Mutations in a nanobody designed against cysteine dioxygenase

The target was cysteine dioxygenase from Pseudomonadota.

Target sequence: MPTGENEVAFSLKEFVLEARSAAAEEHPVAAVNNLMVQTFADPDAIAAAVRPFGTGDETLYEDEQVSVYWVSFAPHELVPPHNHKMPAFLGVYQGVEINRLYRRARTGSLEEIKQKRLLPGDTLSLGGEGIHAVYAEGDAPSLGLHVYLGSLSTIERELFDSETGESMSFTTENYHKLVRPLD

Starting nanobody, numbered sequentially rather than by an antibody scheme: QVQLVESGGGMVQPGGSLRLSCAASGFAFEFNALSWVRRAPGKGPEWVSTIDDFDGRTSYADSVKGRFTISRDNAKNTLYLQMNSLKPEDTALYYCTAHVKLLLYGEGVEIDYWGQGTQVTVSS

The two are predicted to dock like this:
Amino acid sequence: MPTGENEVAFSLKEFVLEARSAAAEEHPVAAVNNLMVQTFADPDAIAAAVRPFGTGDETLYEDEQVSVYWVSFAPHELVPPHNHKMPAFLGVYQGVEINRLYRRARTGSLEEIKQKRLLPGDTLSLGGEGIHAVYAEGDAPSLGLHVYLGSLSTIERELFDSETGESMSFTTENYHKLVRPLD
Amino acid sequence: QVQLVESGGGMVQPGGSLRLSCAASGFAFEFNALSWVRRAPGKGPEWVSTIDDFDGRTSYADSVKGRFTISRDNAKNTLYLQMNSLKPEDTALYYCTAHVKLLLYGEGVEIDYWGQGTQVTVSS
Repeated sequence: MPTGENEVAFSLKEFVLEARSAAAEEHPVAAVNNLMVQTFADPDAIAAAVRPFGTGDETLYEDEQVSVYWVSFAPHELVPPHNHKMPAFLGVYQGVEINRLYRRARTGSLEEIKQKRLLPGDTLSLGGEGIHAVYAEGDAPSLGLHVYLGSLSTIERELFDSETGESMSFTTENYHKLVRPLD
Repeated sequence: QVQLVESGGGMVQPGGSLRLSCAASGFAFEFNALSWVRRAPGKGPEWVSTIDDFDGRTSYADSVKGRFTISRDNAKNTLYLQMNSLKPEDTALYYCTAHVKLLLYGEGVEIDYWGQGTQVTVSS
């Protein structure tokens, strides 16, 4: 006989439903941030419920109001500096993720102002103009869940050349022009 | 790597039943719509049934309505097709398919994955 179960394993589908609900609240930035902090308080529960996927960033849900992604960053590949043009909420549940944060100088150059080392359970939020580059530290990928307040796959957003500060559209072609050795 | 592996095919008499399975891996199974498609000898692919991702809504080709039931078990990453009241016209190679949405290098991409198929033969 199954017992009356009071333990609820982490559910990725329930997380998506909660993110959609939070995005519809009166103060969606605060609501999504709270959801992320609460969800990632137990990163091992996420890791136990979610098997790594093998291809790109997986779309779990997307509409005009909110996007939810499963995300993996590689240890040998630096994602170039970029923005999201919408509030972005990142959480790490496995591996170690380095976020290099940038500011544009008045002259147009790009200045790295800090690095954030995210461990399992850590979260990070970025405003629409926030610029970051991302990679996994060590020999294993970082695994995370991301929420965006908008439609990430359809927004026109920017990549940046870290040496010149030049901005360009975030496209596959421009991404490959900006790939640099990680050192 | 995405894999879809069908099983449960075989030979059966008219009026019989079979249950097909499709074991899936390498993508977010519960977040993607899944379908069965069949190819009869000498014919092109024919859509059979789809089960949606979030609400579990199902749809069927007219030729199989009331006889076939699509279902999924998200805990096991497995898609099923229960086939009842089988007819000779149901003889075909049955494929499991998945429609996967990704964000690659900043761009949305939709990919259809197919299994190798499992043979169903309905004959006297």

The structures, and whether each mutation strengthened or weakened binding, were computed rather than measured.

Introducing F31I/L103R into the starting nanobody, the initial reference, gave a large decline in predicted binding. Phe31 in CDR1 had rested on the target's Leu12, Lys13, Val16 and Leu60, and Leu103 in CDR3 on its Tyr69, Leu152 and Ser153. The mutant could not be placed reliably on the target. Shrinking one hydrophobic side chain and giving the other a charge could each have contributed.

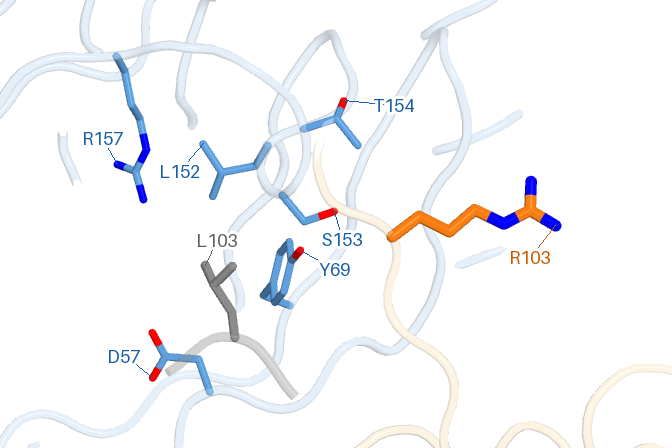
L103R laid onto the reference pose near target Asp57, Tyr69, Leu152 and Arg157, with the old side chain gray, the new one orange and target residues blue. Each close-up shows one of several predicted models, with close polar atoms joined by dashes; a bond that most other predictions lack is treated as absent in the text.

Predicted binding with L102E/G108H worsened sharply, and no dependable complex emerged. The binder's Leu102 had lain against target Thr55 and Glu58, while its Gly108 only grazed target Ser153. A glutamate may have been repelled by the target's acidic Asp57 and Glu58, or histidine may have disturbed the shape of CDR3.

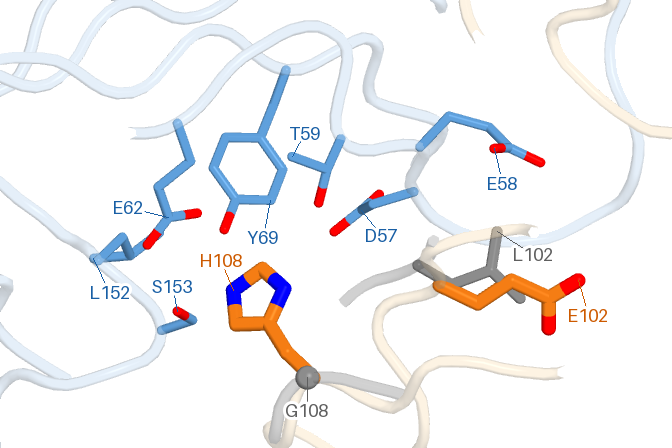
L102E/G108H with target Asp57, Glu58, Thr59 and Ser153.

Carrying L104F/E107D, the nanobody was predicted to bind far more weakly than the reference, and its position became uncertain. Its Leu104 had sat against target Gly56, and its Glu107 had contacted target Thr171 and hydrogen-bonded to Thr172. The shorter aspartate might not have reached these threonines, though the bulkier phenylalanine could also have been responsible.

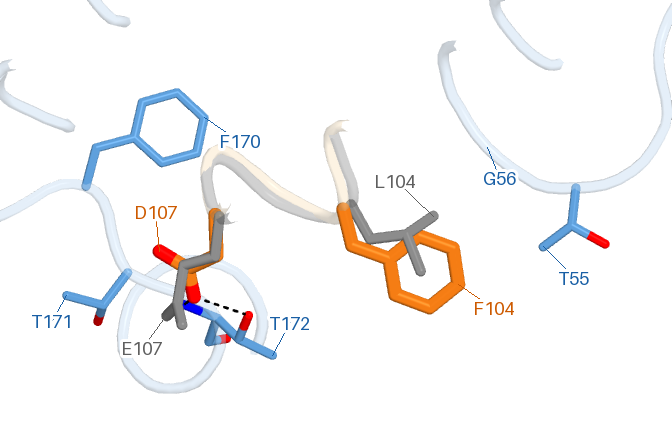
L104F/E107D with target Thr55, Gly56, Thr171 and Thr172.

L102I/E107Y amounted to a major downgrade in modelled binding, again without a trustworthy complex. Tyrosine replaced the binder's carboxylate beside target Thr172 with a large ring, and isoleucine brought a branch closer to the binder's backbone beside target Thr55 and Glu58. Both mutants lacking Glu107 fared badly, which suggested that it mattered, but neither changed it alone.

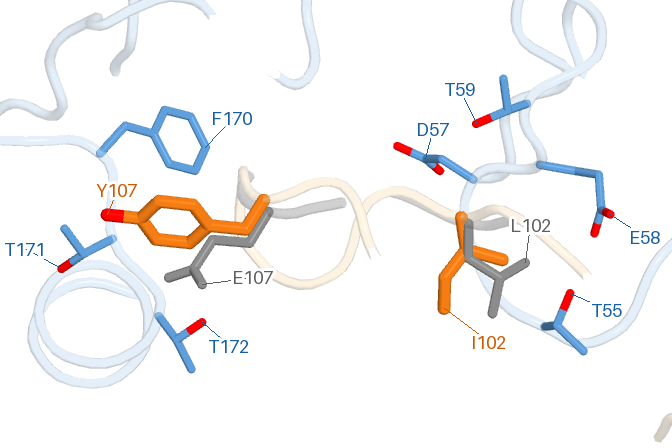
L102I/E107Y with target Thr55, Glu58, Thr171 and Thr172.

According to the structural model, A28R/L102K increased binding to the target, and this mutant became the reference. The binder's Ala28 had touched target Phe53 and Glu58, with a backbone hydrogen bond to the latter. Arg28 lay against both, reached target Trp70, hydrogen-bonded to the backbone of Arg51 and formed a salt bridge with Glu58. Arginine plausibly suited this spot because its long stem can lie along aromatic rings while its tip pairs with an acid. The binder's Lys102 only brushed target Thr55, Asp57 and Thr59, and this comparison did not separate the two mutations.

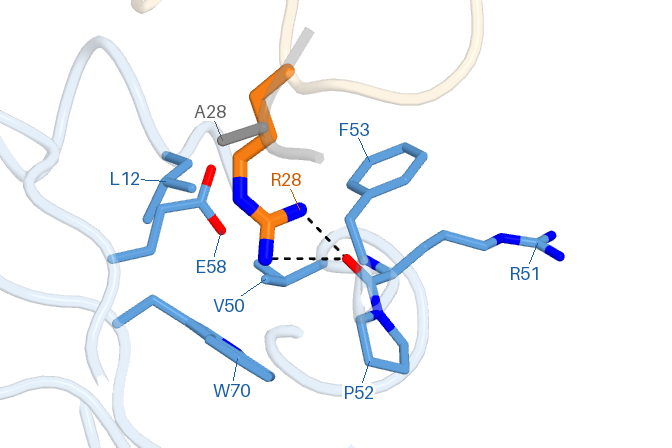
A28R with target Arg51, Phe53, Glu58 and Trp70.

Adding G26S/F27L brought a decline in predicted binding. Both CDR1 positions lost their faint contact with target Phe53. The binder's Arg28 also lost its salt bridge to target Glu58, and its Phe31 left target Lys13 and met Phe53, suggesting that the loop had shifted. A new salt bridge from binder Asp55 to target Arg20 apparently did not compensate.

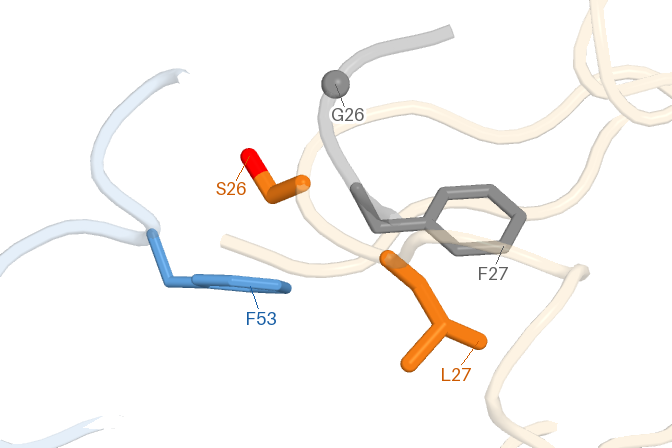
G26S/F27L with target Phe53.

Computed binding with L103V worsened. The binder's Val103 kept the main-chain hydrogen bond to target Asp57 and lay against Asp57 and Tyr69, but it no longer reached the target's Leu152 and Ser153. Valine, one carbon smaller than leucine, was probably too short to span the gap from the target's strands to that helix.

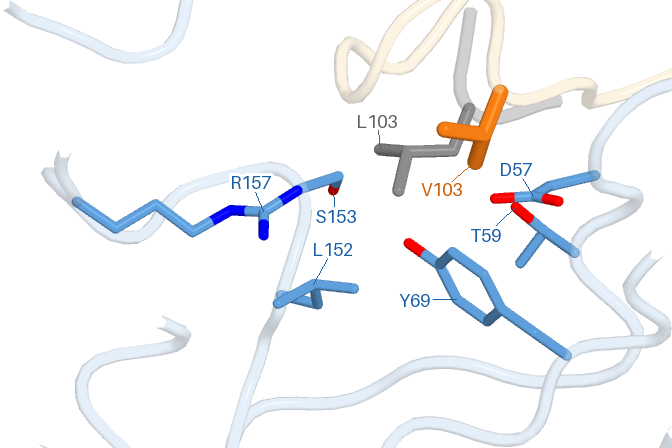
L103V with target Asp57, Tyr69, Leu152 and Ser153.

With Y105H, the nanobody was predicted to be a stronger binder than the reference, and the mutation was carried forward. Its Tyr105 had leaned on Thr172, Tyr175 and His176 in a target helix. His105 kept the first two and gave up His176, while the neighbouring binder residue Leu104 gained a backbone hydrogen bond to target Thr172. The smaller ring may have let CDR3 settle closer to the helix.

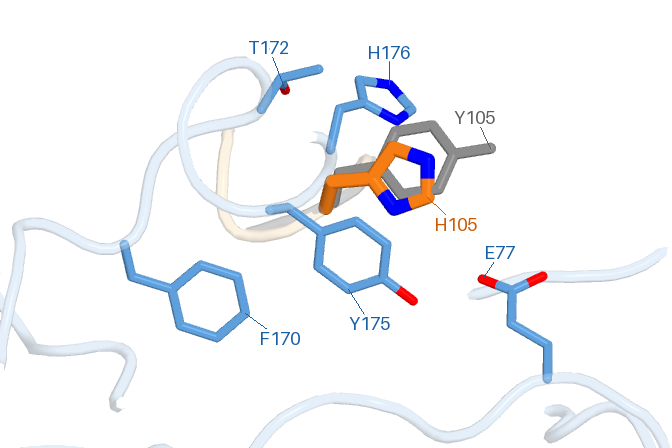
Y105H with target Thr172, Tyr175 and His176.

The reversion R28A was a severe downgrade to predicted binding. In the reference, the binder's Arg28 lay against target Leu12, Phe53 and Glu58, with its salt bridge to Glu58 and hydrogen bond to the Arg51 backbone. Alanine retained only the Phe53 contact. The binder's Lys102 took over the pairing with Glu58 without rescuing the mutant, so arginine's value probably lay in its reach and packing as well as its charge. This also pointed to A28R as the likely source of the gain from A28R/L102K.

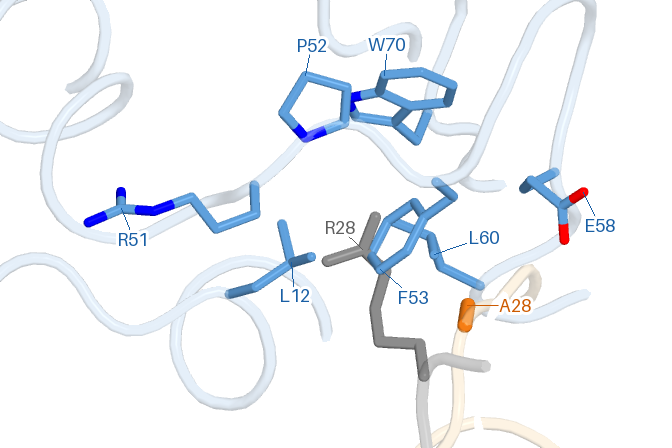
R28A with target Leu12, Arg51, Phe53 and Glu58.

In the structural model, L104D/G106P greatly decreased binding. The binder's Pro106 nestled against target Phe170, Thr171, Thr172 and Tyr175, where glycine had made little contact. However, its Asp104 lost the backbone hydrogen bond to target Thr172 and sat near the acidic Asp57. Binder Lys101 also lost its main-chain bond to target Thr59, and Leu103 came away from target Leu152 and Ser153. A local gain in packing seemed to have come with a poorer fit across the rest of CDR3.

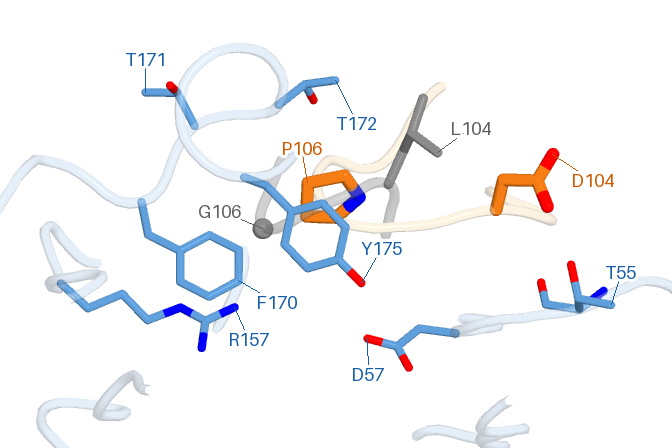
L104D/G106P with target Asp57, Phe170, Thr172 and Tyr175.

Introducing R28M/L103N produced a steep decline in expected binding. The binder's Met28 fitted against target Val50, Phe53, Glu58 and Trp70 and made a backbone hydrogen bond to Glu58, but lacked arginine's salt bridge and its bond to Arg51. The binder's Asn103 held on to target Asp57 and Tyr69 while losing Leu152 and Ser153, and its Leu104 and His105 both let go of target Thr172. Either mutation could have caused much of the drop.

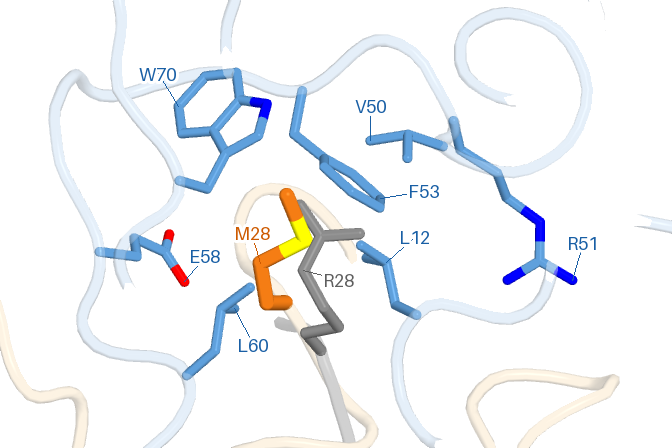
R28M with target Val50, Phe53, Glu58 and Trp70.

Modelled binding with D55G/L103K worsened greatly. Glycine removed the salt bridge between Asp55 in CDR2 and target Arg20. The binder's Lys103 still touched target Tyr69 and Leu152, but it lost the main-chain bond to Asp57 and put a positive charge near the target's Arg157. Binder Lys101 also parted from target Thr59, so the backbone pairing of CDR3 with that strand came undone. The share due to each mutation was unresolved.

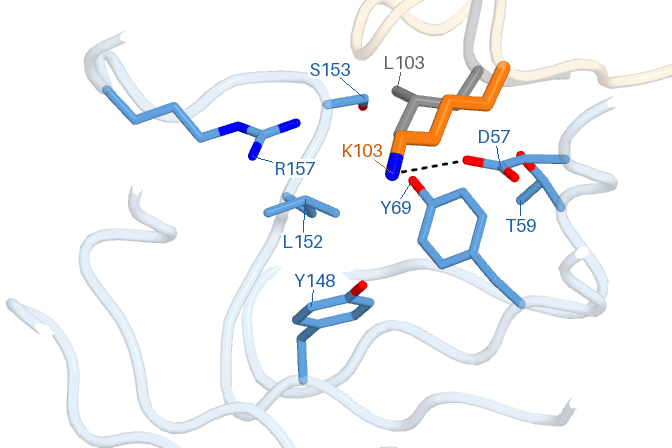
L103K with target Asp57, Tyr69, Leu152 and Arg157.

Carrying L103R alone, the nanobody was expected to bind more weakly than the reference. Its Arg103 preserved the main-chain bond to target Asp57, added a salt bridge to it, and still lay against Tyr69 and Leu152. It lost target Ser153, however, and approached the like-charged Arg157. Repulsion and a poorer fit than leucine's probably outweighed the new ion pair.

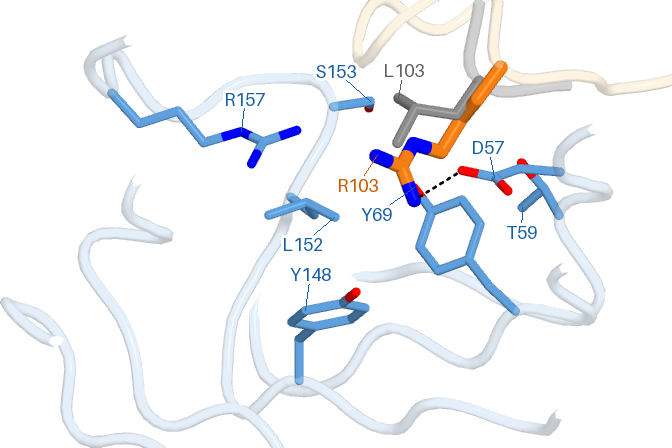
L103R with target Asp57, Tyr69, Leu152, Ser153 and Arg157.

L103W counted as a large downgrade in computed binding. The binder's Trp103 contacted target Asp57, Tyr69 and Ser153 and hydrogen-bonded to Thr59, but lost both Leu152 and the main-chain bond to Asp57. The indole was probably too bulky to fit while the backbones stayed paired, so hydrophobicity alone did not seem to be enough here.

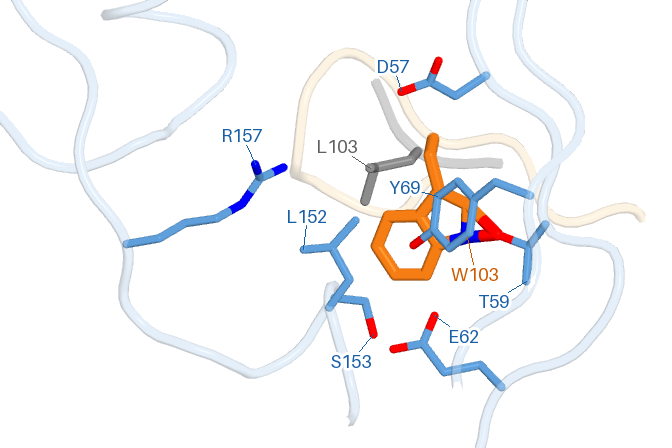
L103W with target Asp57, Thr59, Tyr69 and Leu152.

The structural model indicated that F31D strongly decreased binding, and it offered no reliable placement of the mutant. The binder's Phe31 had covered a largely nonpolar patch formed by target Leu12, Lys13, Val16 and Leu60. A short, charged aspartate would cover it poorly and be costly to bury, even with Lys13 nearby. As a lone mutation, this suggested that Phe31 was an anchor.

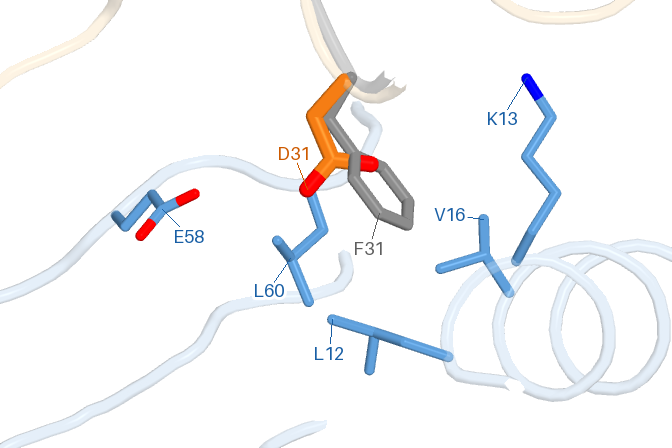
F31D laid onto the reference pose with target Leu12, Lys13, Val16 and Leu60.

Putting in F31E/L104T led to a large fall in predicted binding and left the binding mode undefined. Glutamate is longer than aspartate but would bring the same charge to the target's nonpolar patch, which was the likely problem. The binder's Leu104 had engaged target Thr172 through a backbone hydrogen bond, and the effect of threonine there could not be separated.

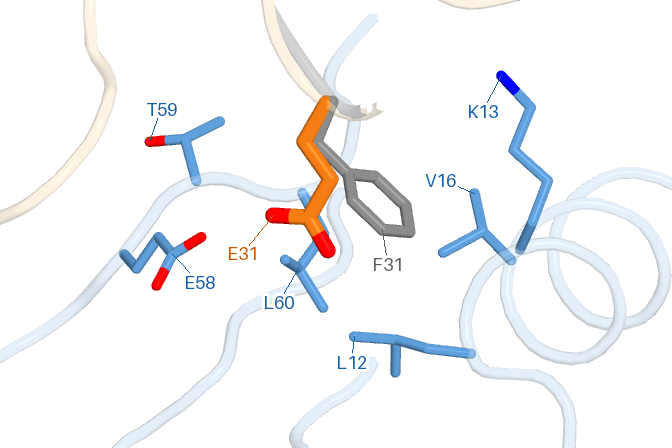
F31E laid onto the reference pose with target Leu12, Lys13, Val16 and Leu60.

Predicted binding with R28I/F31D worsened drastically, with no credible complex to inspect. F31D had already had such an effect by itself. Isoleucine could not have reproduced the salt bridge from binder Arg28 to target Glu58, but this mutant said little about its separate cost.

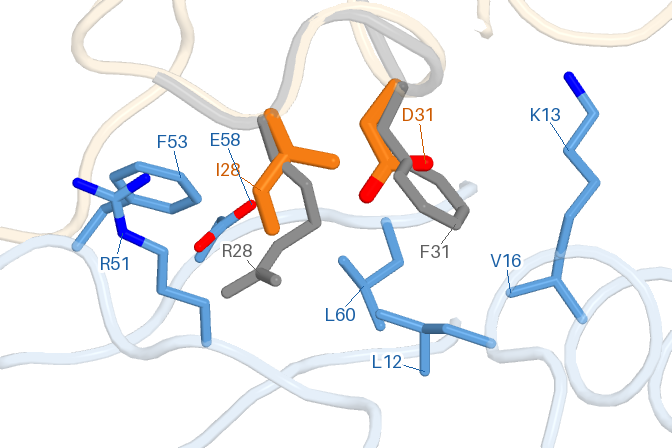
R28I/F31D laid onto the reference pose with target Leu12, Val16, Phe53 and Glu58.

Carrying E30G/G108P, the nanobody was predicted to bind more strongly than the reference, and both mutations were kept. Its Gly30 lost the backbone hydrogen bond that glutamate had made to target Lys13, and its Pro108 only skimmed target Ser153, as glycine had. Packing of binder Phe31 on target Val16 and of binder Lys101 on target Thr59 also disappeared. The contacts did not explain the gain. Proline may have stiffened CDR3, or glycine relaxed CDR1, but neither was tested alone.

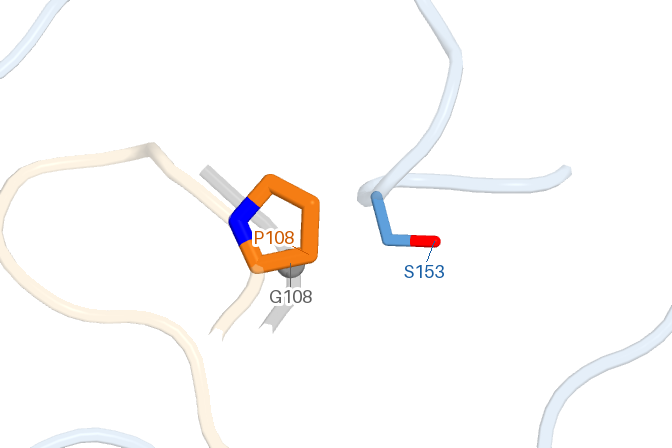
G108P with target Ser153.

The best design overall carried A28R/E30G/L102K/Y105H/G108P. It was predicted to bind far better than the starting nanobody, and its interface was modelled with confidence.

Final sequence: QVQLVESGGGMVQPGGSLRLSCAASGFRFGFNALSWVRRAPGKGPEWVSTIDDFDGRTSYADSVKGRFTISRDNAKNTLYLQMNSLKPEDTALYYCTAHVKKLLHGEPVEIDYWGQGTQVTVSS

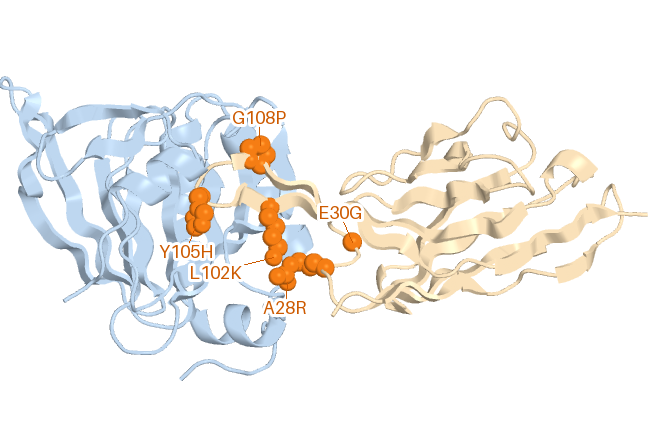
The whole final complex, with the target pale blue, the binder pale orange and the side chains that differ from the start as orange spheres.

The predictions favored a binder anchored by Arg28, Phe31 and Leu103. Position 28 called for a long, positive side chain able to lie on target Leu12 and Phe53, pair with Glu58 and bond to the Arg51 backbone. Position 31 did best with phenylalanine on the nonpolar patch around target Leu12 and Leu60. Position 103 called for a medium-sized hydrophobic residue that reached target Tyr69, Leu152 and Ser153 while the backbones of binder residues 101 and 103 stayed paired with target Thr59 and Asp57. Histidine was preferred to tyrosine at binder position 105, against target Thr172 and Tyr175. Further support, never tested in isolation, came from binder Phe54 on target Lys13, Val16, Leu17 and Tyr61, binder Asp55 paired with target Arg20, and binder Glu107 bonded to target Thr172.

The predictions argued against an acid at binder position 31, trimming Arg28 to alanine, and shorter, bulkier or charged replacements for Leu103. They also disfavored mutants that gained a local contact while breaking the backbone pairing between CDR3 and the target strand.